# Side-chain preferences of a nanobody against an HTH domain protein

A lysine on one strand of the target, an HTH domain protein, gave the binding site its positive charge, amid valines, a tryptophan and an aspartate-bearing loop.

Target sequence: MGSPGRKPTVADEDILAVFRQASDPVLTTQEVSNELEIGHRGTFDRLKKLVEMDDLSMKKVGDTGAVWWYPAALRNKYQS

Starting nanobody: EVQLVESGGGLVQAGGSLRLSCVASGITDEIEVVAWYRQPPGNERDWVATIIDDLRFYADSVKGRFTVSRDNAKNTLYLQMNSLEPEDTATYYCWDIERLIWGQGTLVTVSS

Here is the predicted structure of the unmutated complex.
Amino acid sequence: MGSPGRKPTVADEDILAVFRQASDPVLTTQEVSNELEIGHRGTFDRLKKLVEMDDLSMKKVGDTGAVWWYPAALRNKYQS
Amino acid sequence: EVQLVESGGGLVQAGGSLRLSCVASGITDEIEVVAWYRQPPGNERDWVATIIDDLRFYADSVKGRFTVSRDNAKNTLYLQMNSLEPEDTATYYCWDIERLIWGQGTLVTVSS
């Protein structure tokens, strides 16, 4: 068959893993972008979609910035 | 010219308490998202606590002993540190996540 799988560049789980591994639970768009091989705007768009899916939370800060956090990661951090 | 100035550090015996302050100047807005970090001697900075509006997050090592709070009238953020242990010895910094600005740090030494 001539339709082999397309490889996604960055999966949602890769993005969420950035939050699971960060010591500070609250990250800027640039901090997330630095851990992913996608630019700031692409990172922002992906993070917005995760907020719309209720996976992340965000707060707009300053003129053009945002901070993001992953509430489920905080709960999982304390699982035995 | 936004500046953060920490204060309240000093020498305290184990089991004691201190309250650190972080005063923001050069802005007319409130600081909405601030973190506290600490740098033990000879080590990297470690995250301690973060405050976003009415949400507060704490590192496991300080949970139950440290409390962040805010006084908007004074444009000041606080870190109340209780039941201090020698391993809490560090230079403590406030971090304005919105503006990417660090304060100068205030030294806390906890003696046994």
């Amino acid at each position: 068959m001539g339709s082999p799988g397309r490889k996604p560049t960055v999966a949602d789980e890769d993005i969420l893993a950035v939050f699971r591994q960060a010591s500070d639970p609250v990250l800027t768009t640039q901090e997330v972008s630095n851990e992913l091989e996608i630019g700031h705007r692409g990172t922002f768009d992906r993070l917005k979609k995760l907020v719309e899916m209720d996976d992340l939370s965000m707060k707009k800060v300053g003129d053009t910035g945002a901070v993001w956090w992953y509430p489920a990661a905080l709960r999982n951090k304390y699982q035995s | 010219e936004v500046q953060l100035v920490e204060s309240g550090g000093g020498l305290v015996q184990a089991g004691g308490s201190l309250r650190l302050s972080c005063v923001a100047s050069g802005i007319t807005d409130e600081i909405e998202v601030v973190a506290w970090y600490r740098q033990p001697p000879g080590n990297e900075r470690d995250w301690v606590a973060t405050i976003i509006d009415d949400l507060r997050f704490y590192a496991d090592s300080v949970k139950g002993r440290f409390t962040v709070s805010r006084d908007n009238a004074k444009n000041t953020l606080y870190l109340q540190m209780n039941s201090l242990e020698p391993e809490d010895t560090a230079t403590y910094y406030c971090w304005d996540i919105e503006r990417l600005i660090w304060g100068q740090g205030t030294l806390v030494t906890v003696s046994s």

Every structure and outcome described here was computed, and none was measured experimentally. Numbering is sequential along each chain and follows no antibody scheme.

Initially, binder Glu32 and Asp53 formed salt bridges with target Lys59, while binder Tyr37 and Thr50 hydrogen-bonded to target Asp24. Nonpolar CDR2 residues covered target Val26 and Trp69.

## 1. L55Y and I97L

Predicted affinity was lower with L55Y and I97L than for the starting design. Binder Leu55 had rested on target Trp69, and binder Ile97 on target Val26. The mutant could not be placed reliably, leaving the cause unresolved.

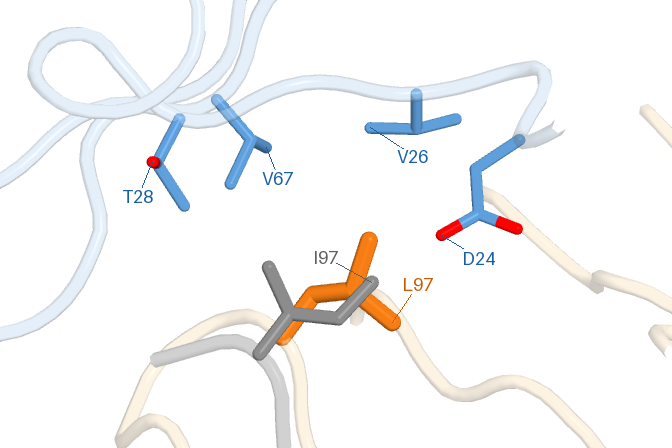
I97L near target Val26 and Val67, with the old side chain gray, the new one orange and target residues blue. These views use one predicted model apiece and draw its polar contacts as dashes; the text follows the consensus of the predictions, so the two can differ.

## 2. F57M, I97Q and L100F

Together, F57M, I97Q and L100F were expected to reduce affinity, so the starting design was retained. Binder Phe57 had covered target Pro25, Val26 and Leu74, whereas binder Leu100 had no stable contact. The new geometry was uncertain, but losing a ring or bringing an amide to Val26 may have weakened nonpolar packing.

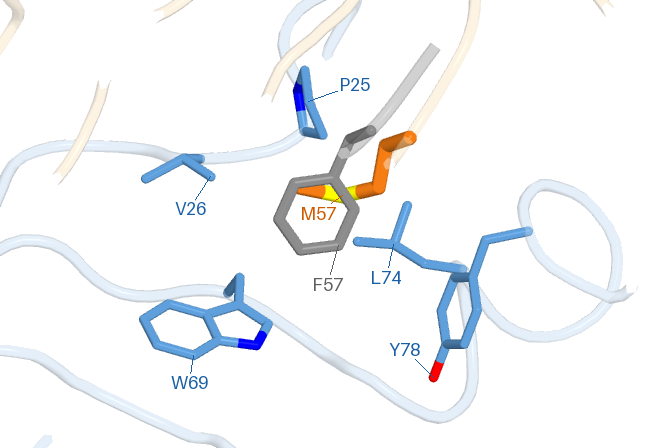
F57M beside target Pro25, Val26 and Leu74.

## 3. I52V, F57W and L100G

With I52V, F57W and L100G, predicted affinity was higher, and this mutant became the best design so far. Binder Trp57 kept the phenylalanine's partners and also reached target Trp69 and Tyr78. In the binder, Val52 still met target Val26 and Trp69, Val33 gained target Val67, and Gly100 made no lasting contact. The broader indole plausibly helped, although no edit was isolated.

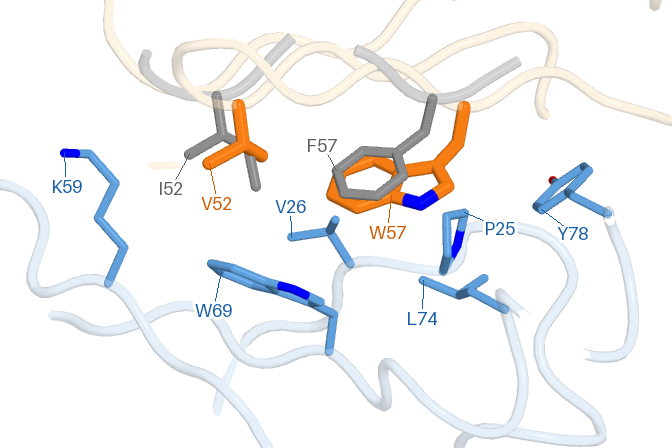
F57W and I52V with target Pro25, Val26, Trp69 and Tyr78.

## 4. L55A and Y58F

The pair L55A and Y58F lowered predicted affinity and was dropped. No dependable complex emerged. Binder Tyr58 had made a backbone hydrogen bond to target Tyr78, which phenylalanine could in principle preserve, so shortening binder Leu55 against target Trp69 seemed the likelier cost.

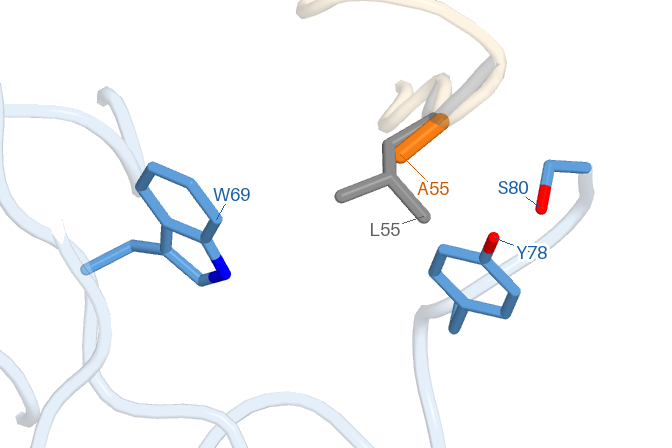
L55A beside target Trp69.

## 5. D53W and E98V

Combining D53W with E98V was expected to reduce affinity greatly. Binder Asp53 had paired with target Lys59, and binder Glu98 had lain against target Val61. The mutant's position was unresolved, but tryptophan could not have supplied the charge for that salt bridge.

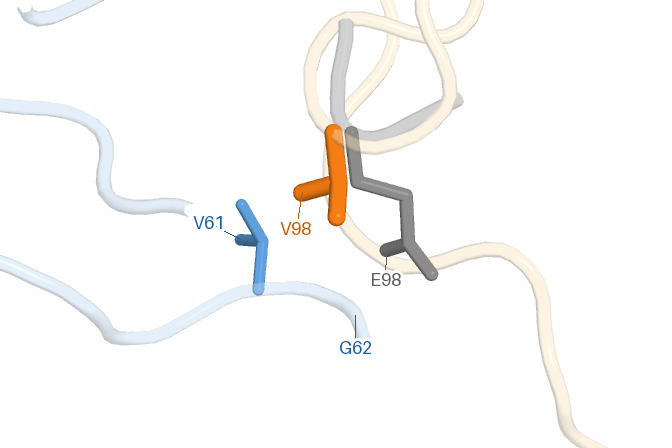
E98V near target Val61, laid onto the earlier design's pose.

## 6. E32Q and T50N

E32Q and T50N gave a much lower predicted affinity, with no trustworthy binding geometry. Glutamine removed a charge facing target Lys59, while asparagine replaced the threonine that had bonded to target Asp24 and touched Val26. Either change could have been responsible.

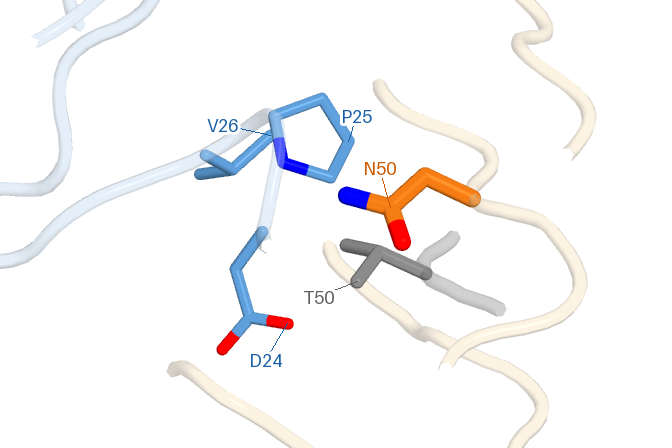
T50N beside target Asp24, Pro25 and Val26.

## 7. E30P and E98V

E30P and E98V were expected to enhance affinity, and both were carried forward. Binder position 30 had no persistent contact before or after. Binder Val98 met target Val61 as the glutamate had, perhaps as a better nonpolar match, although proline might also have stiffened CDR1. This result pointed to D53W as the liability in mutant 5.

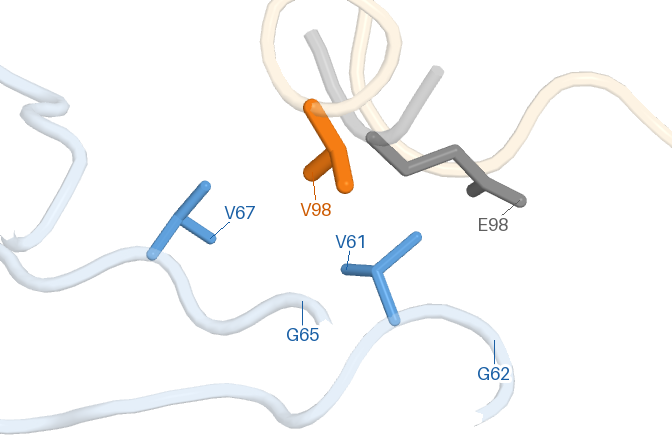
E98V with target Val61 and Val67.

## 8. E32P and L55M

Predicted affinity was far lower after E32P and L55M. Binder Met55 preserved the contact with target Trp69, but binder Pro32 lay against target Val61, and the glutamate's salt bridge to Lys59 was gone. That lost ion pair offered the simplest explanation.

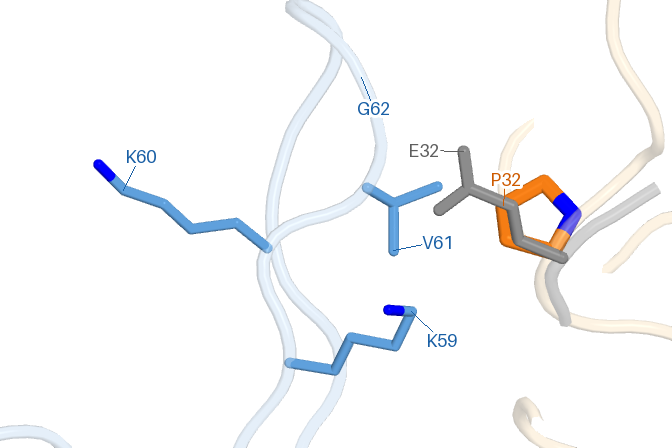
E32P near target Lys59 and Val61.

## 9. E32D, A35L and T50S

The mutant carrying E32D, A35L and T50S had much lower predicted affinity, and its placement was uncertain. Aspartate kept the charge facing target Lys59 but shortened its reach, and serine lacked threonine's methyl group for packing against target Val26. Binder Ala35 had only grazed target Asp24, where leucine may have crowded a polar site.

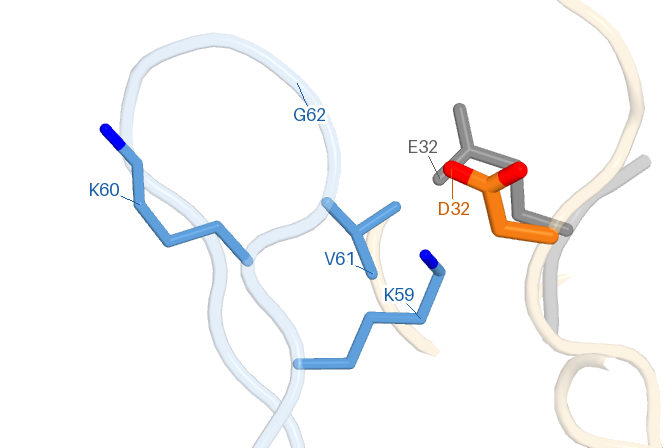
E32D near target Lys59.

## 10. T50N and R56K

T50N with R56K was expected to reduce affinity sharply. Yet binder Asn50 still hydrogen-bonded to target Asp24 and touched Pro25 as well as Val26, while binder position 56 had no regular partner in either design. The contacts did not explain the loss.

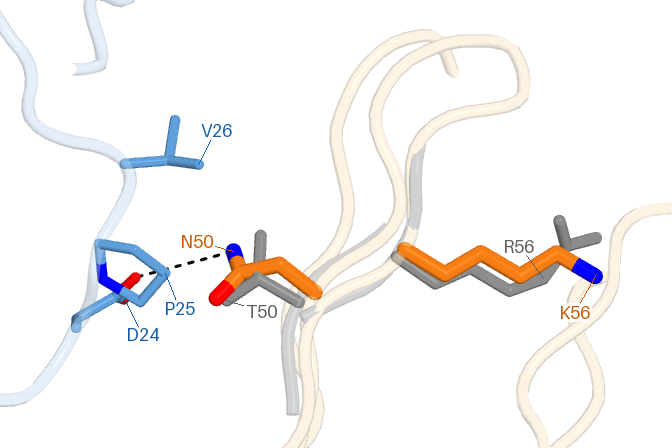
T50N and R56K with target Asp24, Pro25 and Val26.

## 11. V52A, L55A and V98Y

Introducing V52A, L55A and V98Y left predicted affinity far lower, without a credible arrangement of the chains. The alanines trimmed side chains that had covered target Trp69, and tyrosine added bulk where valine had met target Val61. Lost packing and crowding were both plausible.

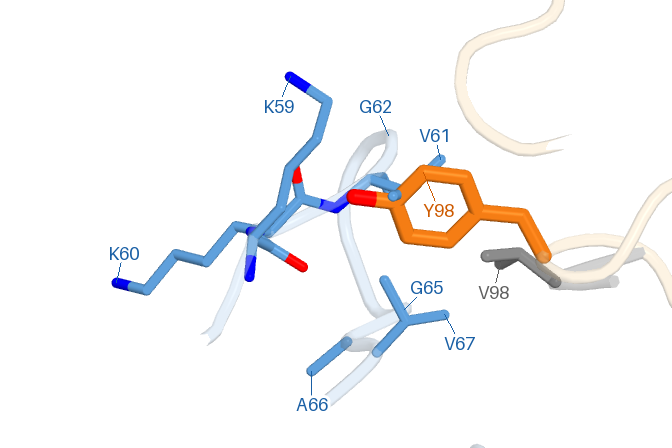
V98Y near target Val61 and Val67, superimposed on the earlier design's pose.

## 12. D53Q, L55S and V98N

For D53Q, L55S and V98N, predicted affinity was much lower. The new contacts could not be established. The edits removed a charge beside target Lys59 and put polar groups where hydrocarbon had met target Trp69 and Val61, probably a poorer match.

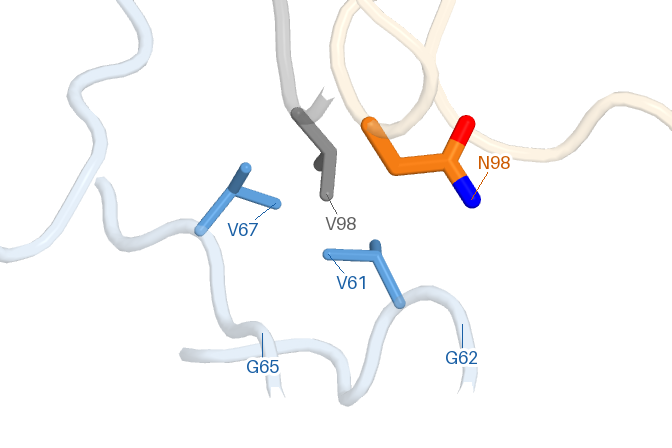
V98N near target Val61 and Val67.

## 13. E32D, D53L and L55E

E32D, D53L and L55E were jointly expected to reduce affinity severely, and no clear binding mode was found. Of the acids flanking target Lys59, one was shortened and the other removed. The new glutamate probably could not compensate, since its position had faced target Trp69.

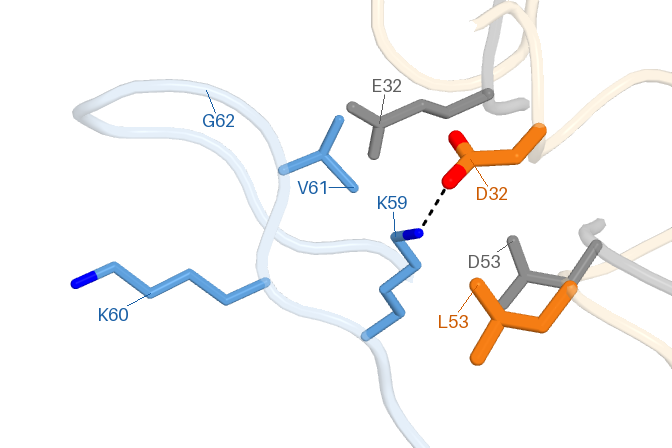
E32D and D53L around target Lys59.

## 14. V33W and W57Y

V33W and W57Y brought a large fall in predicted affinity and left the binder's orientation in doubt. Binder Val33 had fitted against target Lys59 and Val67, where tryptophan may have been too large. Tyrosine, meanwhile, offered less surface than binder Trp57 had spread over target Pro25, Val26, Trp69 and Leu74.

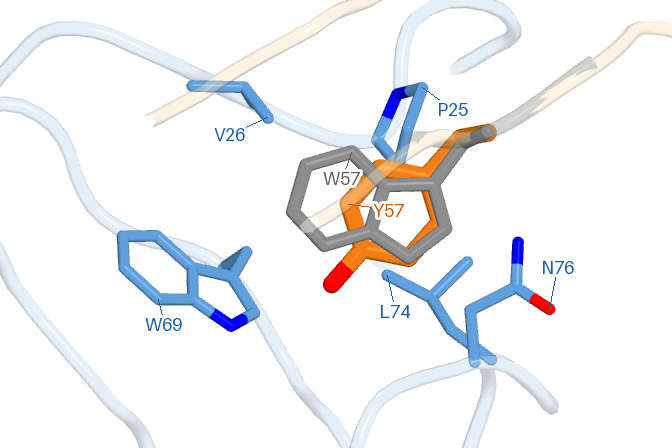
W57Y near target Pro25, Val26 and Trp69, overlaid on the earlier design's pose.

## 15. V34M and I97L

With V34M and I97L, predicted affinity was higher than for mutant 7, making this the best design so far. Binder Ile97 had only brushed target Asp24, Val26, Thr28 and Val67, whereas Leu97 settled against Val26. Binder position 34 made no consistent contact, though methionine could have acted indirectly. I97L had also appeared in mutant 1, suggesting that L55Y or the different background accounted for that loss.

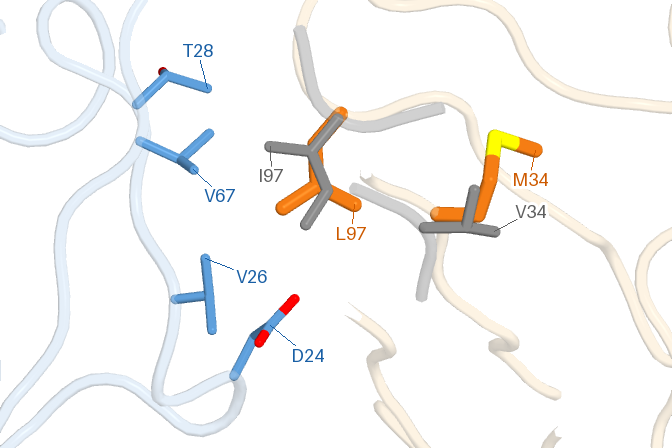
I97L and V34M with target Asp24, Val26, Thr28 and Val67.

## 16. E32R and V33Y

E32R and V33Y were expected to reduce affinity greatly, and neither was kept. Although the complex was poorly defined, arginine would probably have repelled target Lys59, and tyrosine may have overfilled the space by target Lys59 and Val67.

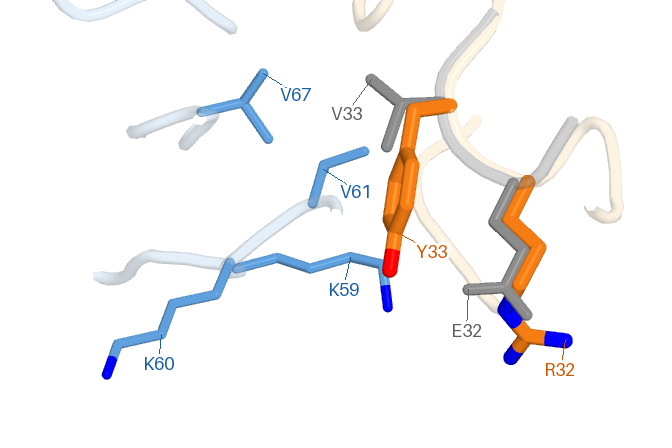
V33Y and E32R near target Lys59 and Val67, laid onto the earlier design's pose.

## What the predictions favored

Mutant 15 was the best design overall, carrying E30P, V34M, I52V, F57W, I97L, E98V and L100G. Its predicted affinity was far higher than that of the starting design, and its interface was modelled with moderate confidence.

Final nanobody: EVQLVESGGGLVQAGGSLRLSCVASGITDPIEVMAWYRQPPGNERDWVATIVDDLRWYADSVKGRFTVSRDNAKNTLYLQMNSLEPEDTATYYCWDLVRGIWGQGTLVTVSS

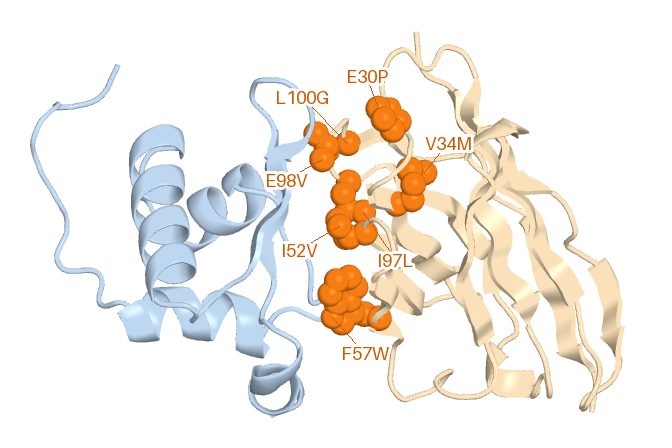
The final complex, with the target pale blue, the binder pale orange and side chains that differ from the start as orange spheres.

The predictions favored binder Glu32 and Asp53 as acidic partners for target Lys59, with a compact Val33 alongside. Target Asp24 was served by the hydroxyls of binder Thr50 and Tyr37, and its loop by binder Trp47, although the latter two were never varied. Over target Pro25, Val26 and Trp69, the preferred binder surface was nonpolar: a broad Trp57 with aliphatic Val52, Leu55 and Leu97. Binder Val98 extended that surface to target Val61.

Because edits always came in groups, the cautions remained inferences. The predictions disfavored mutants that removed, shortened or reversed the acids at binder positions 32 and 53, placed a large ring at 33, or replaced Thr50 or Leu55, even with similar side chains.